# A nanobody against the AbiEi antitoxin

How can a binder cover a patch of hydrophobic side chains while also satisfying the charges and backbone groups around it? That is the problem posed by the C-terminal end of this target, a transcriptional regulator and AbiEi antitoxin from a Bacteroidales type IV toxin–antitoxin system. Every structure here is a prediction, and every verdict on binding is computed from those structures rather than measured.

Target sequence: MIESIESKILIKAKKCGRGSVFFVGDFISYGNRDAVNKALERLVEKGQMLRVARGIYCYPKMEKVYGLGTVPPSLEDIAKAMAKRDGARIVPTGLYAQYQLGLTQQIPMNIAYLTDGVSRTINLGEGKNIKFKRVSPRYFSIRSRLALLLTTALKDWKVENLTDEQVATIKMKLNENPHLQVADLKLMPSKVREFIVGLYE

Starting nanobody: EVQLVESGGGVVQPGGSLRLSCAASGSIFSKAVLAWYRQAPGKQRELVALIARRIPPSSADSVKGRFTISRVNAKDTVYLQMNSLRPEDTALYYCYMFVLVNREIEDYWGQGTLVTVSS

The two are predicted to dock like this:
Amino acid sequence: MIESIESKILIKAKKCGRGSVFFVGDFISYGNRDAVNKALERLVEKGQMLRVARGIYCYPKMEKVYGLGTVPPSLEDIAKAMAKRDGARIVPTGLYAQYQLGLTQQIPMNIAYLTDGVSRTINLGEGKNIKFKRVSPRYFSIRSRLALLLTTALKDWKVENLTDEQVATIKMKLNENPHLQVADLKLMPSKVREFIVGLYE
Amino acid sequence: EVQLVESGGGVVQPGGSLRLSCAASGSIFSKAVLAWYRQAPGKQRELVALIARRIPPSSADSVKGRFTISRVNAKDTVYLQMNSLRPEDTALYYCYMFVLVNREIEDYWGQGTLVTVSS
């Protein structure tokens, strides 16, 4: 017997493993778009898949220790899956980049990325969103992760407003990462470049 | 005109030591960030060690504990002490420095000094 669209979706989801993020397009070979959408809705009603946003689904992890049900994917997991689907590069920016550098202690509810793909906002409910802002591909010519994070975290910031503790954190990161290259510094906006080089002088 | 001149390269047995020197001309040495890079045959140029005024000296993981960068401003000279040399350290070693001038990075490369580590 030919397996239903619903069964084909679940078999693929199980093969990829719990925690995997899916898009409707991942299943379009199984049937037309309306049939695939209906099958996904049935899997969500049965609790076998989770709908995280319009057109975005997850085969959820289960909370194991206390039996508390499904574990939704992180915002970062969703963002990385979207970038992979679109063949786009992404890098944290704004407050999320500052968190990644250790310049703030709290994980933001809303995360932002620069991308060489399409600008968009994904609303996930409860005030959570993921923002992608299209930028020139030249941003992705910066090769060092540290250099790229410094650029995106500081490009719209008044660097003179950084606290002494924040400056010390940046100095520590620079010392721990001797792979920072001058070619990357030359690609930074001039205000960020002047600030970073000034820390060495 | 700023020039960087390396010396101290040569042939050495595994486990041996060499000290590379790089003499700078010009008045900007004391303000500059200084580094050593190396390029092995068929490979990309890579950072070996870096020294600045306000950040402690650092080195690449591949040479950490074996290579030490230092500077003597009175001599306009940067050094690379290389201990416990291995065959994979064979490369052309370049002195490099950069500085901000009028909000732009100006950088300078030496011509390189060859280090060969072989039995």
């Amino acid at each position: 017997m030919i397996e239903s669209i619903e069964s084909k979706i679940l078999i693929k989801a199980k093969k990829c493993g719990r925690g995997s993020v899916f898009f409707v397009g991942d299943f379009i070979s199984y049937g037309n778009r309306d049939a695939v959408n209906k099958a996904l809705e049935r899997l969500v009603e049965k609790g076998q898949m989770l709908r995280v946003a319009r057109g975005i689904y997850c085969y959820p992890k289960m909370e194991k220790v206390y039996g508390l049900g499904t574990v939704p994917p992180s915002l970062e997991d969703i963002a990385k899956a979207m970038a992979k689907r679109d063949g786009a590069r992404i890098v944290p920016t704004g407050l999320y980049a500052q968190y990644q550098l250790g310049l703030t202690q709290q994980i933001p509810m809303n995360i932002a990325y620069l991308t060489d793909g399409v600008s968009r906002t994904i609303n996930l409910g409860e005030g959570k969103n993921i923002k992608f802002k299209r930028v020139s591909p030249r941003y992705f010519s910066i090769r060092s992760r540290l250099a790229l994070l410094l650029t995106t975290a500081l490009k719209d910031w008044k660097v003179e407003n950084l606290t002494d503790e924040q400056v010390a954190t940046i100095k520590m990161k620079l010392n721990e990462n001797p792979h920072l290259q001058v070619a990357d510094l030359k690609l930074m906006p001039s205000k960020v470049r002047e600030f970073i080089v000034g820390l060495y002088e | 005109e700023v020039q960087l001149v390396e010396s101290g390269g040569g042939v050495v047995q595994p486990g041996g030591s060499l000290r590379l020197s790089c003499a700078a001309s010009g008045s900007i040495f004391s303000k500059a960030v200084l580094a050593w890079y190396r390029q092995a045959p068929g490979k990309q140029r890579e950072l070996v060690a870096l020294i600045a005024r306000r950040i402690p000296p650092s080195s690449a993981d591949s040479v950490k504990g074996r290579f030490t960068i230092s500077r003597v401003n009175a001599k306009d000279t940067v050094y690379l002490q290389m201990n416990s040399l291995r065959p994979e350290d064979t490369a052309l070693y370049y002195c490099y420095m950069f500085v901000l001038v009028n909000r732009e990075i100006e950088d300078y490369w030496g011509q390189g000094t060859l280090v060969t580590v072989s039995s």

Numbering runs sequentially along each chain, not by an antibody scheme. Residues numbered 171 and above belong to the target, and all others named here belong to the binder.

Initially, the binder's CDR2 loop lies against Tyr200 and hydrogen-bonds to the backbone there, while CDR3 covers Val182, Leu185 and Val197 and pairs with nearby charges. Each mutant is compared with the working design, the best so far.

## Around Tyr200 and Glu194

Is binding predicted to be tighter or looser after Ala52→Ser? Tighter. This CDR2 position still rests against Tyr200, and the serine adds a hydrogen bond to its backbone. A hydroxyl probably suits the spot because it adds a polar group with little bulk. The mutant becomes the working design.

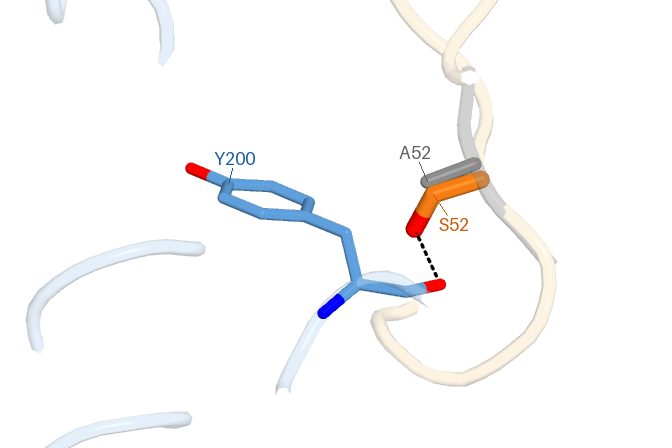
Ala52→Ser beside Tyr200, with the old side chain in gray, the new one in orange and target residues in blue. Only one of the repeated predictions is pictured each time, with dashes for its possible hydrogen bonds; the text goes by what most predictions agree on, which may be fewer bonds.

Are Ile55→Leu in CDR2 and Arg103→Gly in CDR3 expected to increase affinity? No; little change is expected. Leu55 keeps Lys171, Leu174 and Tyr200 but leaves Asn175 and Leu199. Gly103 gives up the Glu194 salt bridge while retaining a backbone hydrogen bond to Arg193. New contacts from Phe98 and Leu100 to Val197 may compensate. Neither mutation is kept.

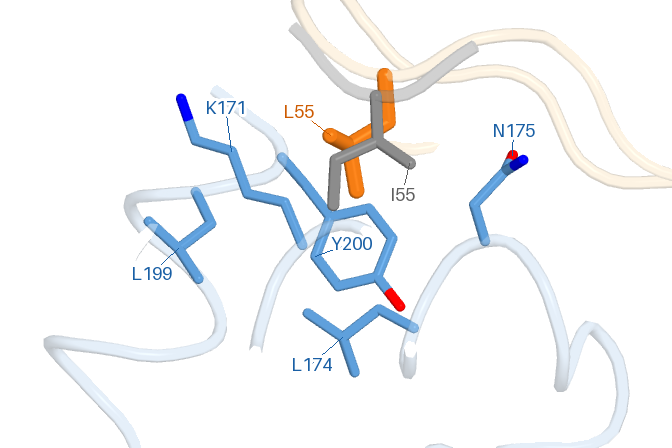
Ile55→Leu with Lys171, Leu174, Asn175, Leu199 and Tyr200.

Would a mutant with Arg103→Lys and Ile105→Phe be predicted to bind more weakly or more strongly? More weakly, most likely. Lysine preserves the charge, yet both the Glu194 salt bridge and the Arg193 hydrogen bond disappear. Nearby in CDR3, Phe105 reaches Val197 but loses Val182, as does Phe98. The bulkier ring may disturb the loop, though either mutation could be responsible.

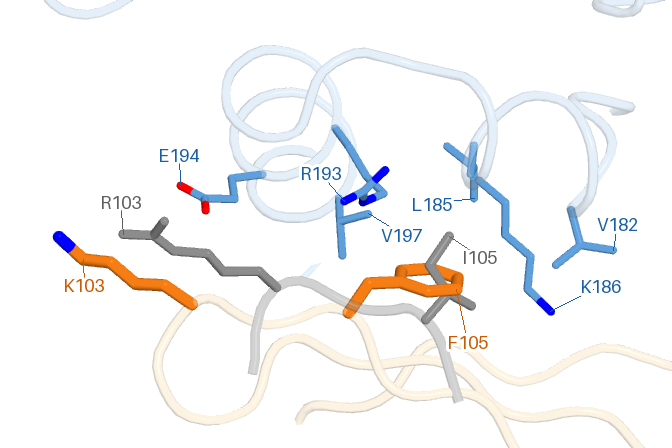
Ile105→Phe and Arg103→Lys near Val182, Leu185, Lys186, Arg193, Glu194 and Val197.

Does the model give tighter or looser binding after Ile55→Arg, Ser58→Asn and Arg103→Ile? Far looser, with no reliable placement of the binder. Arg55 would bring positive charge toward Lys171 and the hydrophobic Leu174, while Ile103 cannot pair with Glu194. Both are plausible costs, inseparable from the change to CDR2's Ser58, which touches Pro178.

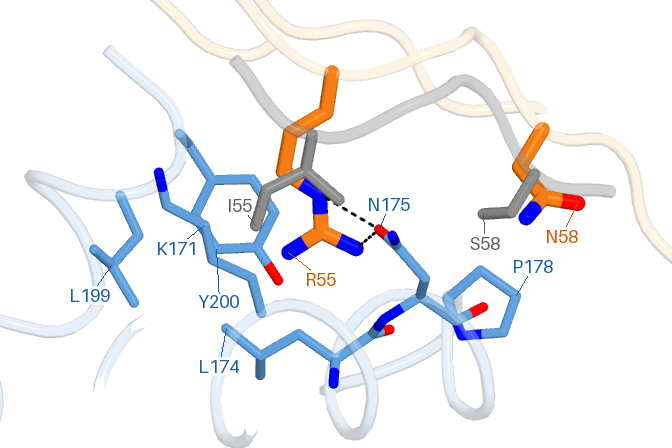
Ile55→Arg and Ser58→Asn near Lys171, Leu174, Asn175, Pro178, Leu199 and Tyr200.

Is Ser52→Asp expected to raise affinity? No; a large decrease is expected, and the complex has no dependable pose. Unlike serine, charged aspartate cannot donate a hydrogen bond. Pressed against Tyr200 and close to Glu201, its carboxylate probably sheds water without finding a partner.

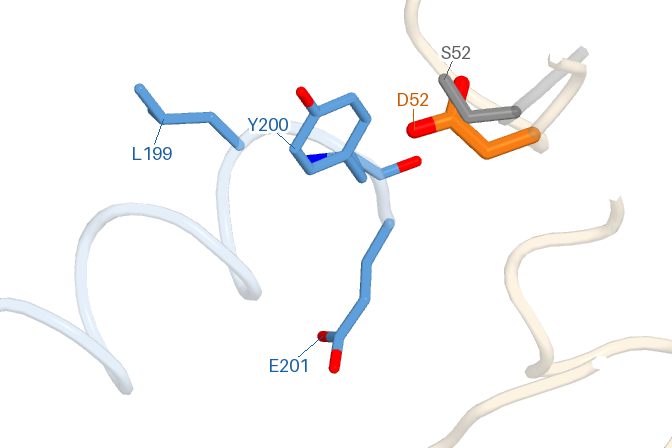
Ser52→Asp beside Leu199, Tyr200 and Glu201.

Would Leu50→Tyr, Ser52→Arg and Phe98→His weaken or strengthen predicted binding? Weaken it greatly, most likely, as no convincing complex emerges. CDR2's Leu50 only grazes Pro178 and Tyr200, but enlarging it along with Ser52 may crowd this area. In CDR3, histidine also offers a more polar surface to Val182 and Leu185.

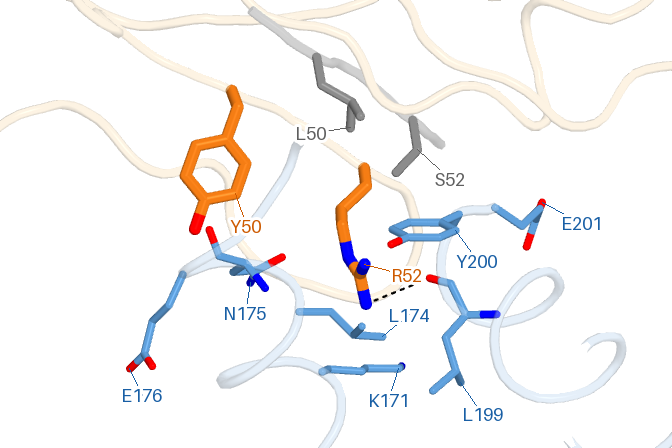
Ser52→Arg and Leu50→Tyr near target residues including Leu174, Asn175, Tyr200 and Glu201.

## CDR3 and the surface from Val182 to Val197

Is computed binding tighter or looser after Pro57→Ala, Leu100→Pro and Arg103→Trp? Much looser, with the binder's position unresolved. Pro57 in CDR2 just brushes Asn175, while the two CDR3 residues lie against Glu194. Tryptophan cannot form arginine's salt bridge, and removing one proline while adding another may reshape both loops.

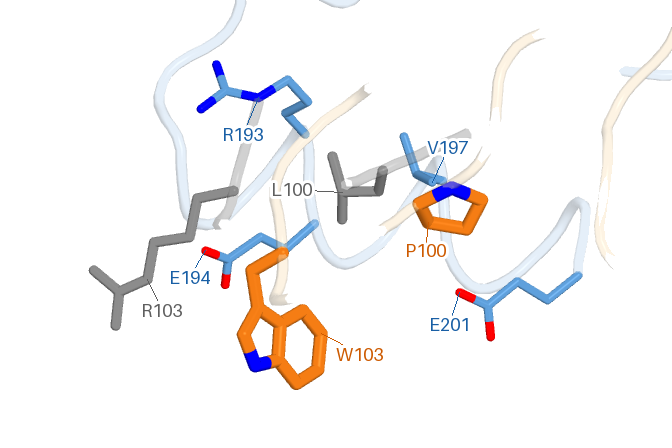
Arg103→Trp and Leu100→Pro near Arg193, Glu194, Val197 and Glu201.

Should Pro56→Gly, Leu100→Phe and Asp107→Ile increase the predicted affinity? No; a steep drop is expected, without a trustworthy pose. Pro56 hydrogen-bonds through its backbone to Asn175, and glycine could make CDR2 floppier. In CDR3, Phe100 adds bulk beside Glu194, and Ile107 removes Lys186's salt-bridge partner. The shares of blame are unknown.

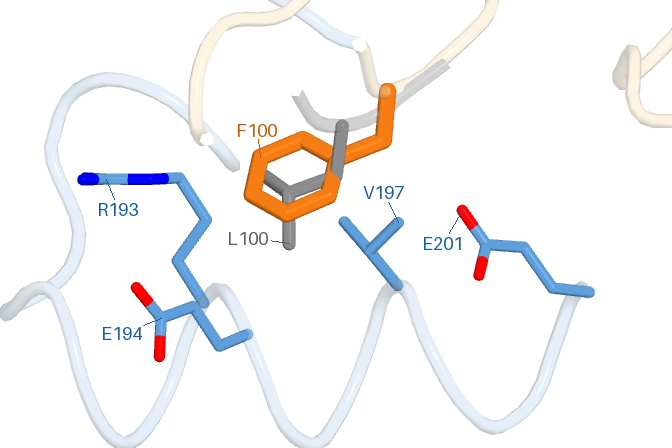
Leu100→Phe near Arg193, Glu194, Val197 and Glu201.

Would the Ile105→Thr, Asp107→Phe mutant bind more weakly or more strongly in the model? Far more weakly, most likely; it finds no settled orientation. Ile105 sits among Val182, Leu185, Lys186 and Arg193, where a smaller, polar threonine would probably fit less well. Phenylalanine, like isoleucine before it, cannot answer Lys186's charge.

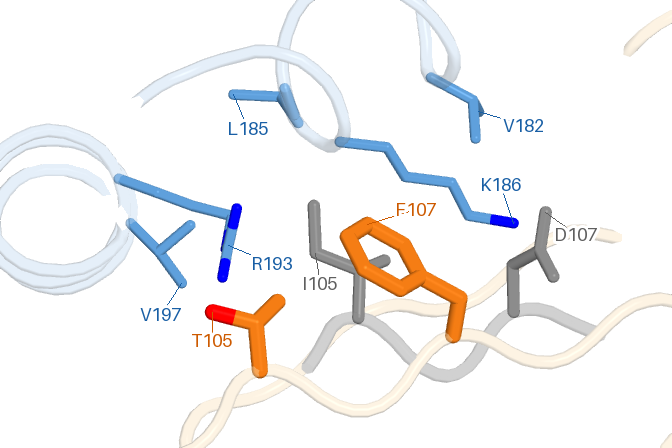
Ile105→Thr and Asp107→Phe near Val182, Leu185, Lys186, Arg193 and Val197.

## The Leu174–His179 stretch and the interface rim

Is binding predicted to be tighter or looser after Ile55→Met and Ser58→Lys? Tighter. Where Ser58 touched Pro178, lysine hydrogen-bonds to the backbone of Leu174 and Asn177, a fitting job for a long side chain tipped with an amine. Met55 keeps Lys171, Leu174 and Tyr200 but lets go of Asn175 and Leu199. The pair is not tested apart here, and both enter the working design. Ser52 now touches Tyr200 without its hydrogen bond.

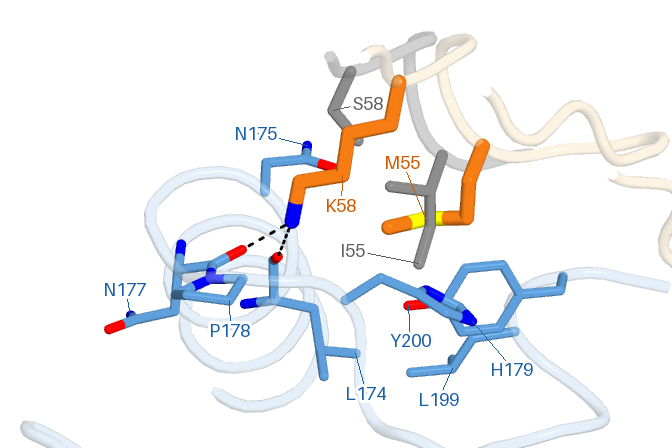
Ile55→Met and Ser58→Lys near target residues including Leu174, Asn175, Asn177, Pro178 and Tyr200.

Are Lys58→Leu, Leu100→Asp and Ile105→Phe expected to improve affinity? No; a large decrease is expected. Leu58 touches Pro178 but cannot replace lysine's hydrogen bonds. Asp100 gains a salt bridge to Arg193, yet puts negative charge against Glu194 and the nonpolar Val197. Phe105 keeps isoleucine's partners. The new ion pair apparently cannot offset the combined costs.

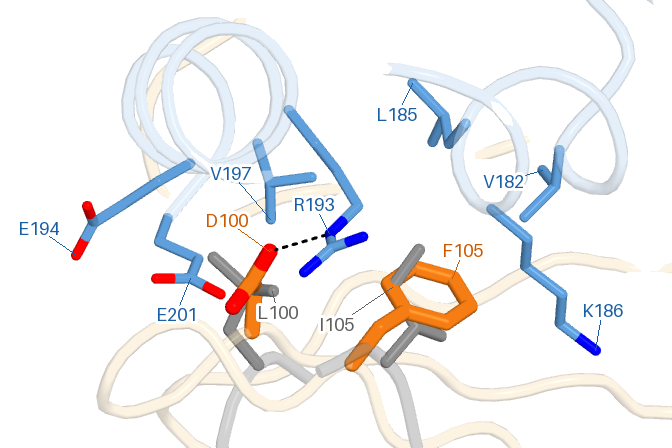
Ile105→Phe and Leu100→Asp near target residues including Leu185, Arg193, Glu194 and Val197.

Would Lys31→Arg in CDR1 make predicted binding weaker or stronger? Probably neither; the two are roughly equal. A glancing contact with Glu201 becomes a salt bridge, but ion pairs at a rim compete with water, which may explain the lack of benefit. Lys31 stays.

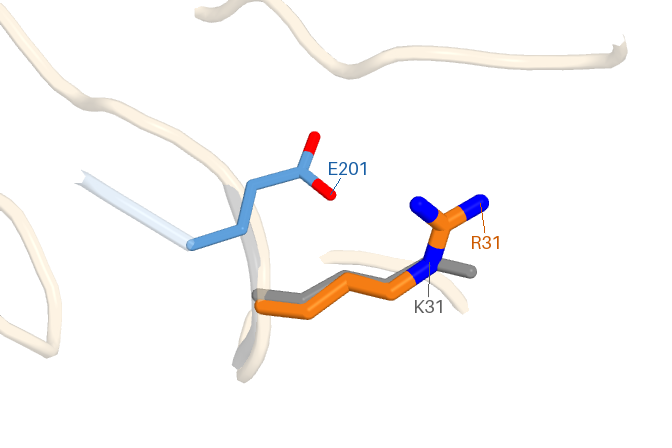
Lys31→Arg beside Glu201.

Is modelled binding tighter or looser after Leu50→Gly and Glu104→Gln? Far looser. Leu50 now rests on His179, which glycine hardly reaches. Lys58 also loses its backbone hydrogen bonds, although Ser52 gains bonds to His179 and Tyr200. CDR3's position 104 only skims Arg193 in either form. Removing leucine may shift how CDR2 sits, but the lost negative charge could also matter.

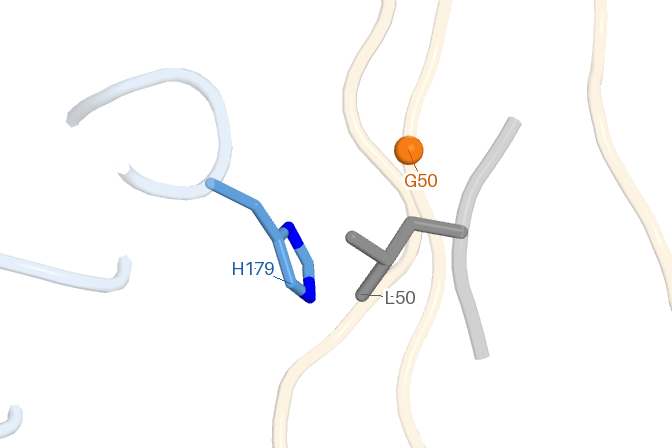
Leu50→Gly beside His179.

Is Met55→Leu expected to increase affinity? No; a decrease is expected. Leucine keeps Lys171 and Tyr200 but trades Leu174 for Leu199, and Leu100 loses a backbone hydrogen bond to Glu201. Unbranched methionine may adapt better to this surface, though the contacts alone do not settle why.

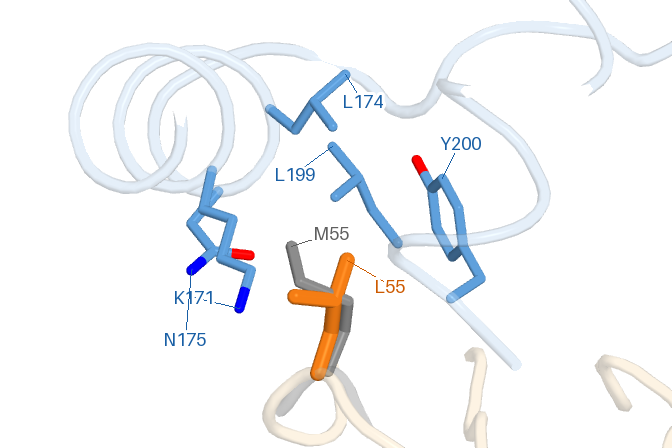
Met55→Leu with Lys171, Leu174, Asn175, Leu199 and Tyr200.

Would Leu50→Phe, Ser52→Asn and Tyr96→Glu give weaker or stronger predicted binding? Weaker, most likely. Phe50 adds contact with Pro178 and Asn52 stays against Tyr200, but Glu96, at the base of CDR3, largely withdraws from Val182. Arg54 and Lys58 lose hydrogen bonds to the backbone of Gly198 and Leu174, respectively, suggesting that the larger residues nudge CDR2 aside.

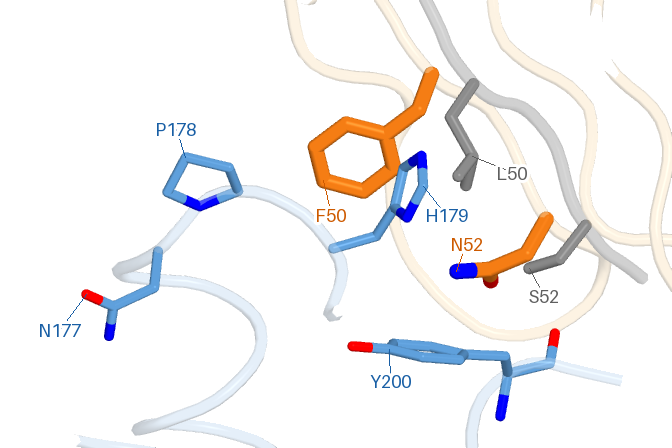
Leu50→Phe and Ser52→Asn near Asn177, Pro178, His179 and Tyr200.

## The Val182–Lys186 helix and Glu201

Is computed binding tighter or looser after Arg53→Ser and Ile105→Pro? Much looser, and no credible pose remains. In CDR2, serine could keep Arg53's backbone bond to Tyr200 but would offer less to Glu201. Proline probably bends CDR3 and covers less of Val182 and Leu185.

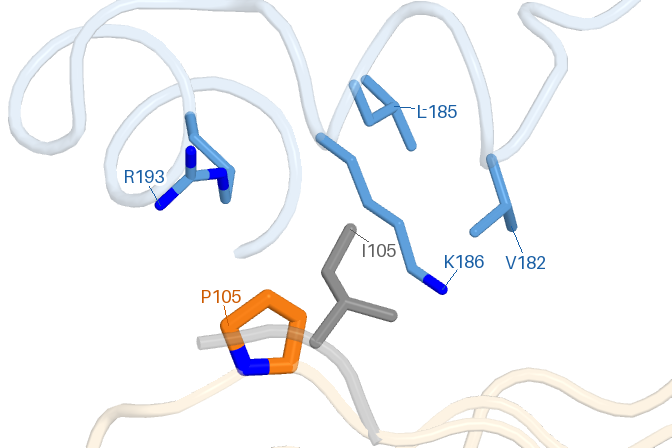
Ile105→Pro, overlaid on the working design's pose, near Val182, Leu185, Lys186 and Arg193.

Are Ile28→Gly, Phe98→Tyr and Asp107→Glu expected to increase affinity? Yes, an increase is expected. Tyr98 preserves the ring contacts with Val182, Leu185 and Val197 and adds a hydrogen bond to His179. The longer Glu107 keeps the Lys186 salt bridge while reaching Val182. Position 28 in CDR1 has no lasting target contact either way. None can be credited alone, and all three are kept.

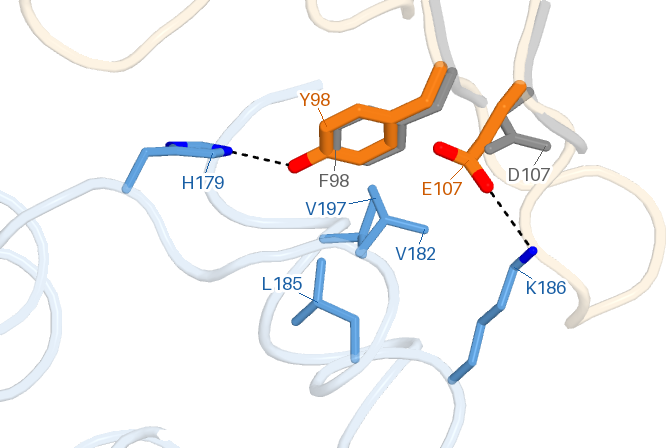
Phe98→Tyr and Asp107→Glu near His179, Val182, Leu185, Lys186 and Val197.

## What the site asks of a binder

That mutant is the best overall, carrying Ile28→Gly, Ala52→Ser, Ile55→Met, Ser58→Lys, Phe98→Tyr and Asp107→Glu. It is predicted to bind far better than the starting nanobody, with moderate confidence in the modelled interface.

Final sequence: EVQLVESGGGVVQPGGSLRLSCAASGSGFSKAVLAWYRQAPGKQRELVALISRRMPPKSADSVKGRFTISRVNAKDTVYLQMNSLRPEDTALYYCYMYVLVNREIEEYWGQGTLVTVSS

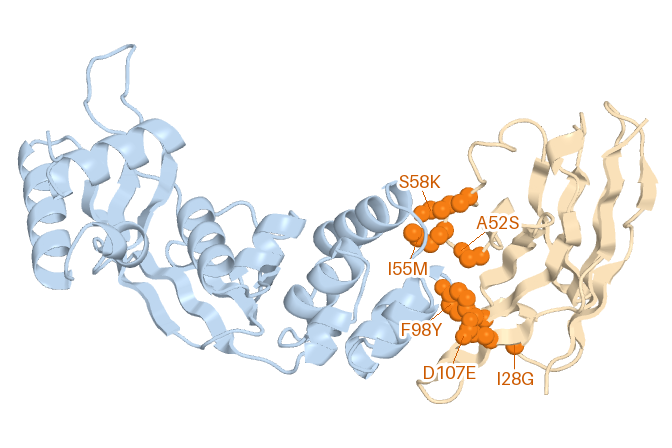
The whole final complex, with the target in pale blue, the binder in pale orange and side chains that differ from the start as orange spheres.

Around Tyr200, the predictions favor a small, neutral serine at 52 and methionine over leucine at 55, with Arg53 and Arg54 bonding to the target's backbone. On less direct evidence from combined mutations, they favor leucine at 50 against His179 and lysine at 58 to reach the backbone of Leu174 and Asn177.

In CDR3, the favored design lays Tyr98, Leu100 and Ile105 across the hydrophobic surface of Val182, Leu185 and Val197, and pairs an acidic residue at 107 with Lys186. Arg103 pairs with Glu194, though one mutant loses that bridge at no net predicted cost.

The predictions argue most directly against aspartate at 52. They also disfavor combinations that put charge on hydrophobic surfaces, introduce proline into CDR3 or remove the acid at 107. An extra salt bridge at the rim, as at position 31, brings no clear predicted gain.